# Substitutions in a nanobody modelled against a molybdopterin synthase sulfur carrier subunit

The target was the molybdopterin synthase sulfur carrier subunit from Halioglobus japonicus.

Target sequence: MIKVLFFGRVRESLDCAEQAVPFTSGLDLDALQQALIEEGGPSWGDVLTEENMIRAINHEVVDGNPELAEGDEVAFFPPVTGG

Starting nanobody, numbered sequentially along the chain: QVQLQESGGGLVQAGGSLTLSCAVSGLTSDNYDAGWFRQAPGKEREFVAAILAEDDSPYYTDSVKGRFTISRDNAKNTVFLQMNSLKPEDTAVYYCAASDDPGSGGIFTEEGYNYWGQGTQVTVSS

Backbone model:
């Protein structure tokens, strides 16, 4: 299982602070994000496809699309708007 | 009146360690997200680490993973950055920052923080 956390505006818009996703070999961050959208439906798609969403794996901010491991923790943070 | 005071910077040899402290006044000790940023000469100020008010969860930029630890002492209203295995590329002015809107999720950029310290110089020699 992958533990998924949502913060700030993301948490509020989804009305969800935490969710679990089954781990499968070869799962990467983009595929996890797509699985969340598929489970949550169109409103989750609107929130989770926002440009420049900040993603972290195991308390480390990541850039790109790394593969996940069983037991990983993934967090989604809103991008800062204002410019 | 909110004030942030950094201390603990200095000159250290590569492979060495330093602990930075940030004394916070004017904010309630468990009601702000805190972060550390750094600016090397000729570069933009960049995110280093943050600690969330909600549960003291830390977050780090990739380049400091496993070497730096952010923590806080709520009784003293003080935020720390323990820096181990220092490298010359860690040379920078280090800034403490605080957001009085905890849980906003804007902890990774300068725009997410309302209050800033004056900065403390860390110099790592080879």
């Amino acid at each position: 299982m992958i533990k998924v956390l949502f913060f700030g505006r993301v948490r509020e818009s989804l009305d969800c602070a935490e969710q679990a996703v089954p781990f499968t070999s070869g799962l990467d961050l983009d595929a996890l994000q797509q699985a969340l959208i598929e489970e949550g439906g169109p409103s989750w798609g609107d929130v989770l496809t926002e440009e420049n969403m900040i993603r972290a794996i195991n308390h480390e901010v990541v850039d790109g699309n790394p593969e996940l491991a069983e037991g990983d923790e993934v967090a989604f943070f809103p991008p800062v708007t204002g410019g | 009146q909110v004030q942030l005071q950094e201390s603990g910077g200095g000159l250290v040899q590569a492979g060495g360690s330093l602990t930075l402290s940030c004394a916070v006044s004017g904010l309630t000790s468990d009601n702000y997200d805190a972060g550390w940023f750094r600016q090397a000469p000729g570069k933009e100020r960049e995110f280093v680490a943050a600690i969330l008010a909600e549960d003291d969860s830390p977050y780090y930029t990739d380049s400091v993973k496993g070497r730096f630890t952010i923590s806080r002492d709520n009784a003293k209203n003080t935020v720390f950055l323990q820096m181990n295995s220092l490298k010359p590329e860690d040379t920078a002015v280090y800034y403490c920052a605080a957001s009085d809107d905890p849980g906003s999720g804007g902890i990774f950029t300068e725009e997410g923080y309302n209050y800033w310290g004056q900065g403390t110089q860390v110099t790592v020699s080879s």

All structures and all effects on binding reported here were predicted by computation, not measured in an experiment.

## CDR2 and CDR3 near target H59 and G8

The first step, P58N in the nanobody's CDR2, ranked far worse than the starting design. P58 had made a backbone hydrogen bond to target H59, whereas the variant could not be placed reliably on the target. Asparagine can offer the same backbone carbonyl, so the loss may have come from removing the proline ring, which restrains the local backbone.

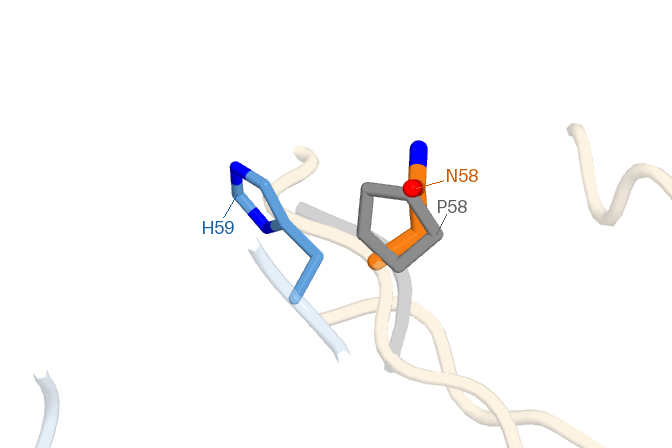
P58N beside target H59, with the old side chain in gray, the new one in orange and the target's residues in blue. The close-ups each come from a single predicted structure, whose polar contacts are dashed; some don't hold up in repeat predictions, and the text doesn't count them.

G103L, in CDR3, gave a predicted loss. The backbone of G103 had been hydrogen-bonded to that of target G8, and with leucine the binding position became uncertain. Glycine allows turns and close approaches that other residues do not, and the loop may have needed that freedom here.

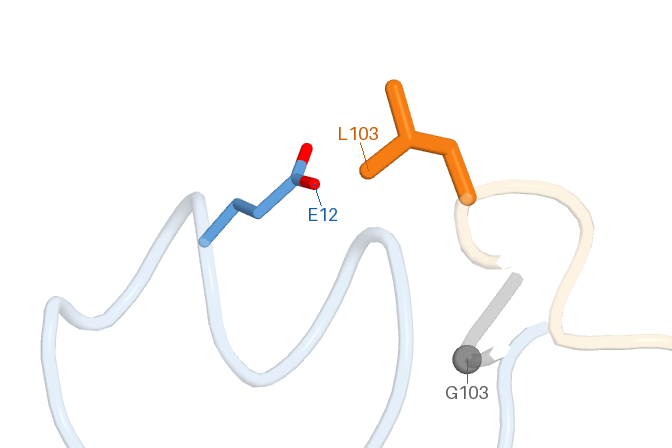
G103L near target E12, with the variant laid onto the earlier design's pose.

The CDR2 substitution S57T also ranked worse. S57 had only grazed target H59, and the threonine variant had no dependable docked position. Such a marginal contact did not explain the loss, although a β-branched side chain could have altered the loop's shape.

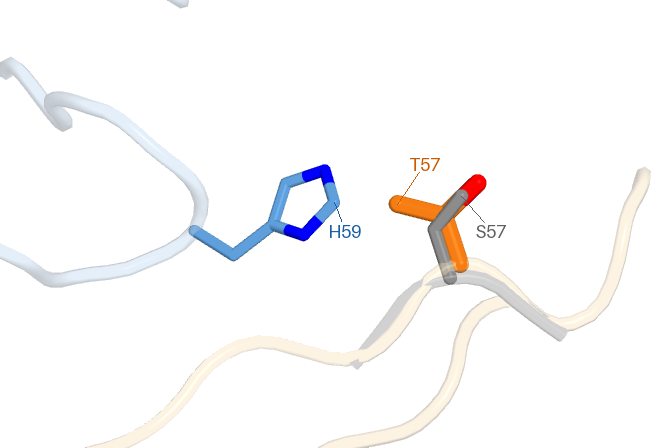
S57T beside target H59.

A large predicted loss followed G105K in CDR3. G105 had lain at the edge of contact with target G8, F77 and P78, and the lysine variant gave no trustworthy model of the complex. A positive charge may have been poorly suited to this mostly nonpolar spot, close to target R9. The starting design remained the best so far.

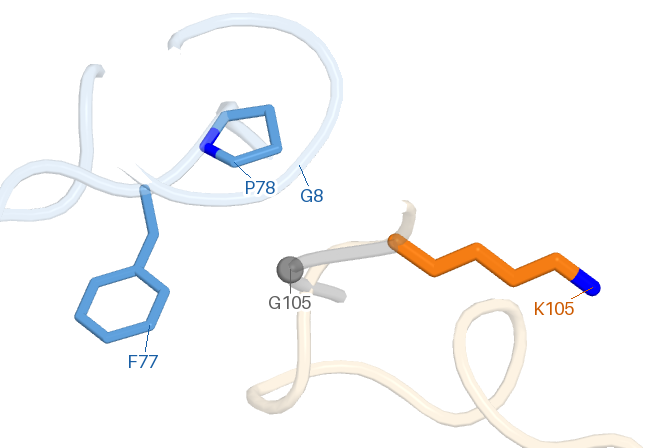
G105K with target G8, F77 and P78.

## The face of the target's β-sheet

Y59K, in CDR2, ranked far worse. The nanobody's Y59 had rested against A56, A75 and F77 on the target's strands and against H59 in an adjoining loop. With lysine, no reliable arrangement of the two proteins emerged. A flexible, charged chain was probably a poor replacement for a flat ring on this largely hydrophobic surface.

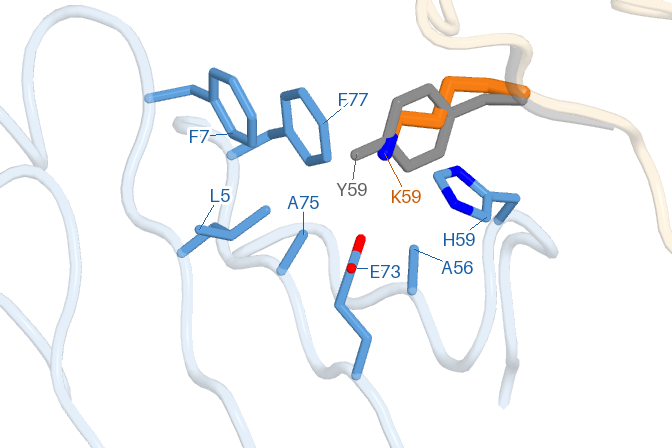
Y59K, laid onto the earlier design's pose, with target L5, F7, A56, H59, E73, A75 and F77.

The next step, Y59L, likewise produced a large predicted loss. Leucine kept the position hydrophobic, yet the tyrosine's contacts gave way to an uncertain binding position. This suggested that hydrophobicity alone was insufficient, and that the reach and flat face of the ring mattered above the target's small alanines.

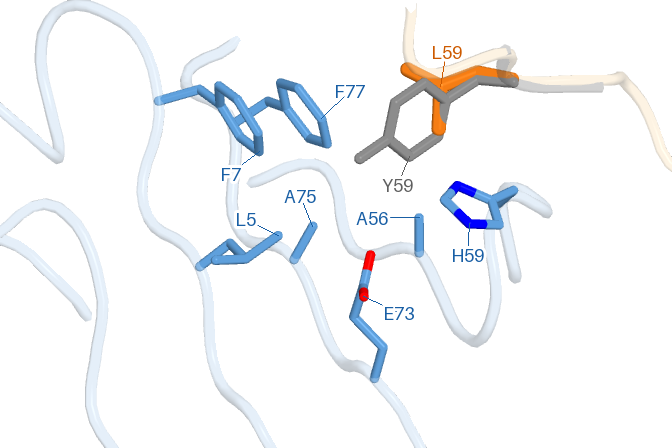
Y59L with target L5, F7, A56, H59, E73, A75 and F77.

In CDR3, F108Y ranked far below the best design so far. F108 had sat against target I54, V61 and F77, and the tyrosine variant could not be docked with confidence. The only chemical difference was a hydroxyl at the ring's tip, which may have lacked either room or a hydrogen-bonding partner among these nonpolar side chains.

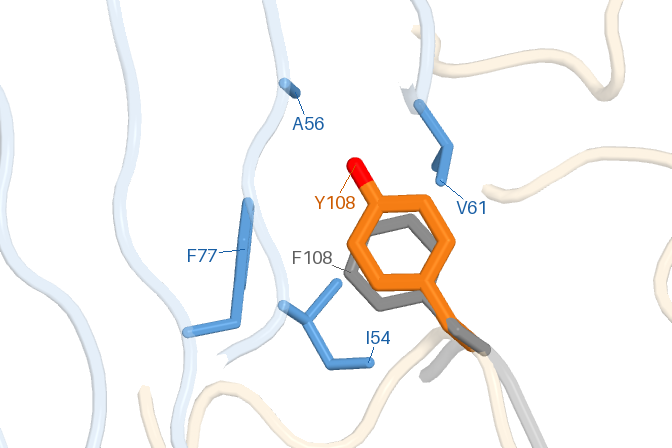
F108Y with target I54, A56, V61 and F77.

Y59N brought a large predicted loss as well. The ring that had covered target A56, H59, A75 and F77 was replaced by a short polar amide, and the complex was again poorly defined. Together with the lysine and leucine results, this pointed to a need for a broad aromatic side chain. None of these substitutions was carried forward.

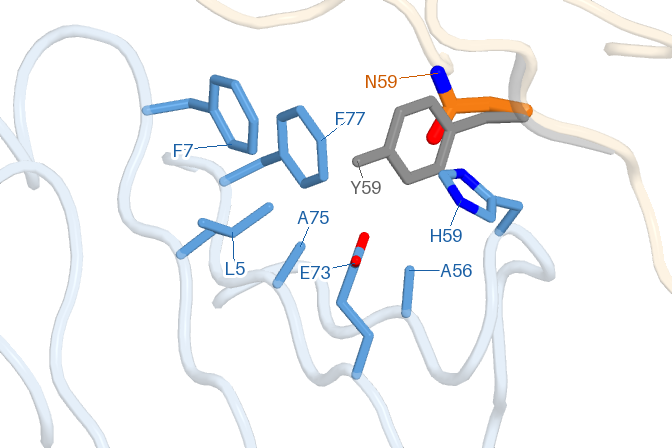
Y59N, laid onto the earlier design's pose, with target L5, F7, A56, H59, E73, A75 and F77.

## Around target F7 and G8

G105Y left the ranking about the same. Where the glycine had brushed target G8, F77 and P78, the tyrosine lay against G8, while the backbone hydrogen bond between nanobody G103 and target G8 disappeared. The new contact and the lost bond may have offset each other. Because a tyrosine was tolerated, bulk alone was unlikely to explain the earlier lysine result. The substitution was not kept.

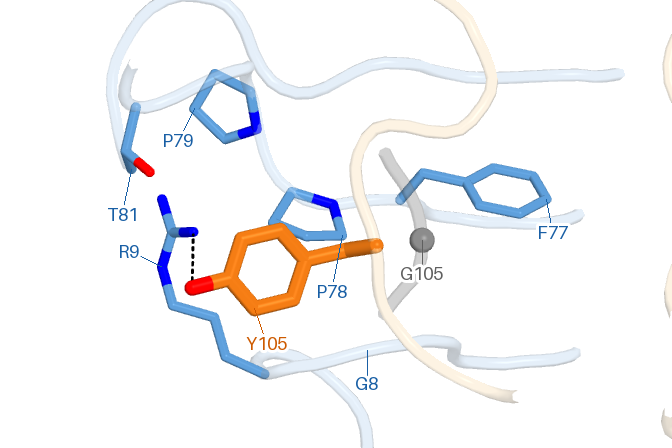
G105Y with target G8, R9, F77, P78, P79 and T81.

Y59W ranked better and became the best design so far. The tryptophan retained the tyrosine's contacts with target A56, H59, A75 and F77 and also reached target F7. Its larger ring system probably covered the hydrophobic face more fully.

Elsewhere, nanobody D62 lost its contact with target E60, a pairing of like charges, and the hydrogen bond from nanobody G103 to target G8 was absent. That bond was therefore not required for a predicted gain, which suggested that the G103L loss had involved more than the bond itself.

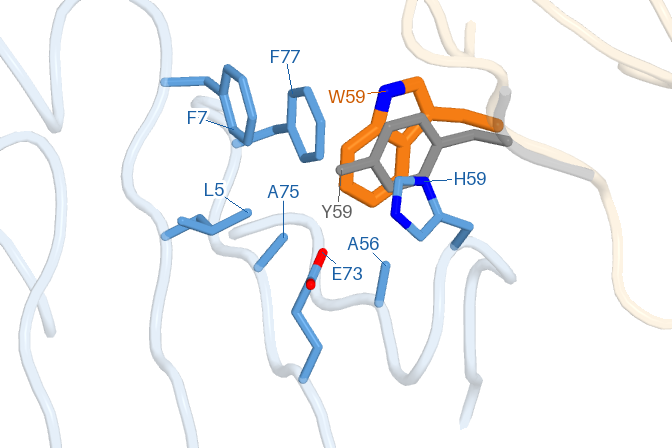
Y59W with target L5, F7, A56, H59, E73, A75 and F77.

On the design carrying W59, the CDR3 substitution S104T made no appreciable difference to the ranking. Serine and threonine alike made only glancing contact with target G8, R9 and P78, so the added methyl group apparently found little to engage. Nanobody D62 came back into contact with target E60. The best design so far kept S104.

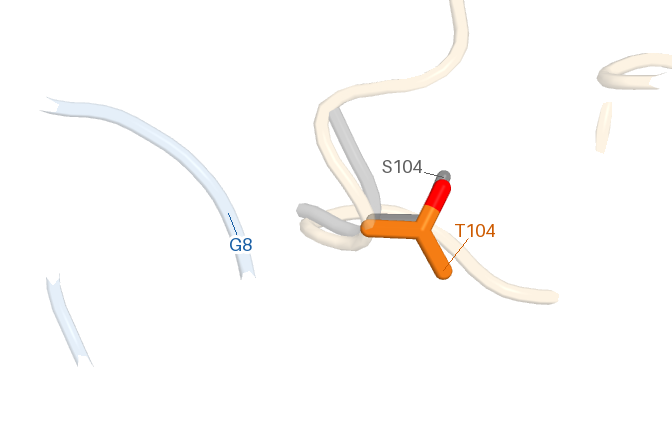
S104T beside target G8.

## Target F77 and the loop leading to V80

F108Y was tried again, now alongside W59, and ranked far worse. As before, the phenylalanine had contacted target I54, V61 and F77, and the tyrosine variant had no reliable placement. The same result in both backgrounds strengthened the inference that this site disfavored a polar ring tip.

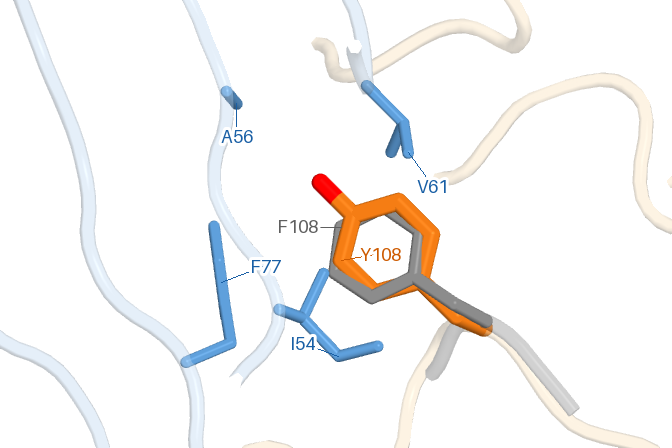
F108Y with target I54, A56, V61 and F77.

G106N, in CDR3, resulted in a predicted loss. G106 had been in marginal contact with target V80, and the asparagine made no consistent contact with the target. It may have cost the loop some of glycine's freedom while offering a polar group that a valine could not pair with.

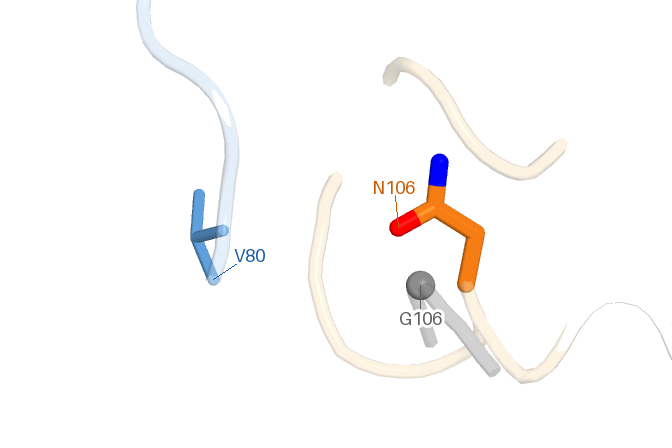
G106N near target V80.

W59M ranked far worse than the best design so far. The tryptophan had spanned target F7, A56, H59, A75 and F77, whereas the methionine variant's position on the target was uncertain. Methionine is long and nonpolar but narrow and flexible, and the result, like that for leucine, suggested that a non-aromatic chain could not stand in for a ring.

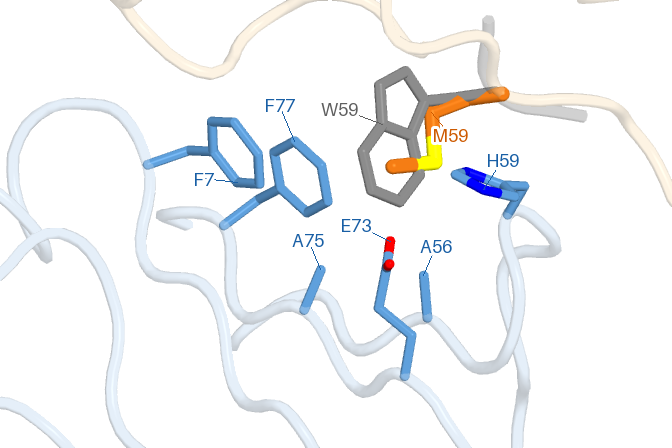
W59M with target F7, A56, H59, E73, A75 and F77.

With F108R, the predicted loss was large. A charged side chain replaced the ring that had met target I54, V61 and F77, and no dependable complex was obtained. Burying a guanidinium group among those residues would be expected to be costly, and the nearby target E60 evidently did not compensate.

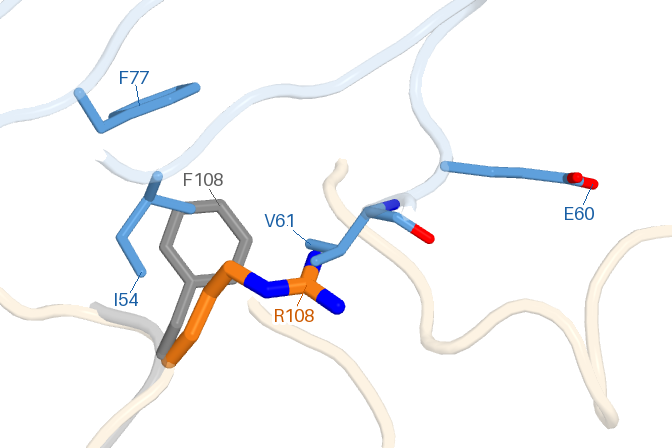
F108R, laid onto the earlier design's pose, with target I54, E60, V61 and F77.

G106L gave a predicted gain and was kept together with W59. The glycine had scarcely reached target V80, but the leucine settled against both P78 and V80. Leucine and asparagine are similar in size and branching, so their opposite outcomes suggested that nonpolar character was what suited this part of the target.

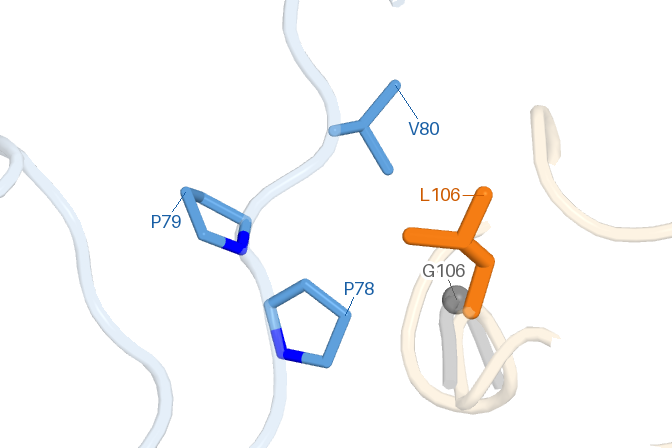
G106L with target P78, P79 and V80.

## The modelled complex

The best design overall carried Y59W and G106L and ranked far better than the starting nanobody. Its interface was predicted with moderate confidence.

Final nanobody sequence: QVQLQESGGGLVQAGGSLTLSCAVSGLTSDNYDAGWFRQAPGKEREFVAAILAEDDSPWYTDSVKGRFTISRDNAKNTVFLQMNSLKPEDTAVYYCAASDDPGSGLIFTEEGYNYWGQGTQVTVSS

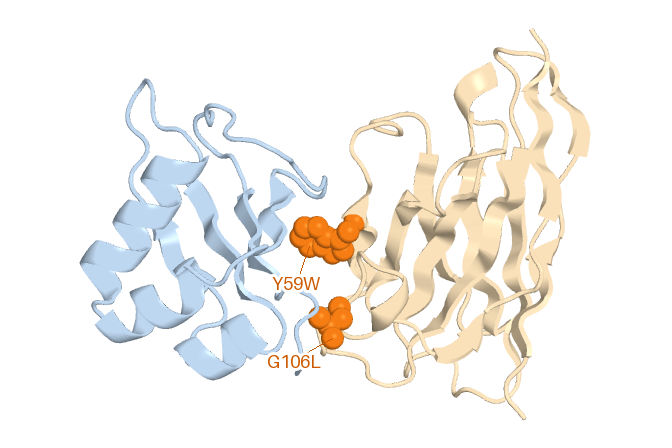
The whole final complex, with the target in pale blue, the nanobody in pale orange and the side chains that differ from the start as orange spheres.

## What the predictions favored against this target

The predictions favored hydrophobic coverage of the target's sheet and the loop beyond F77. Nanobody position 59 called for a large aromatic side chain over target F7, A56, H59, A75 and F77, with tryptophan ahead of tyrosine and lysine, leucine, asparagine and methionine all far behind. Position 108 favored phenylalanine against target I54, V61 and F77, tolerating neither tyrosine nor arginine. At position 106, a nonpolar leucine against target P78 and V80 ranked above glycine, and asparagine ranked below it.

Other contacts surrounded this core in the final model. Nanobody P58 and framework Y60 made backbone hydrogen bonds, P58 with target H59 and Y60 with target H59 and V61. Nanobody E54 formed a salt bridge with target R11, L52 lay against target F7, framework K65 met target E60, and T109 and E111 contacted target V80. Of these residues only P58 was varied, so the importance of the others remained untested.

In the nanobody's loops, the predictions favored keeping S57, P58 and G103, although each was compared with just one alternative. Threonine at 104 and tyrosine at 105 were tolerated without benefit, while lysine at 105 was strongly disfavored. The main changes to avoid were removing an aromatic ring at 59 or 108 and directing polar or charged groups at the target's nonpolar patches.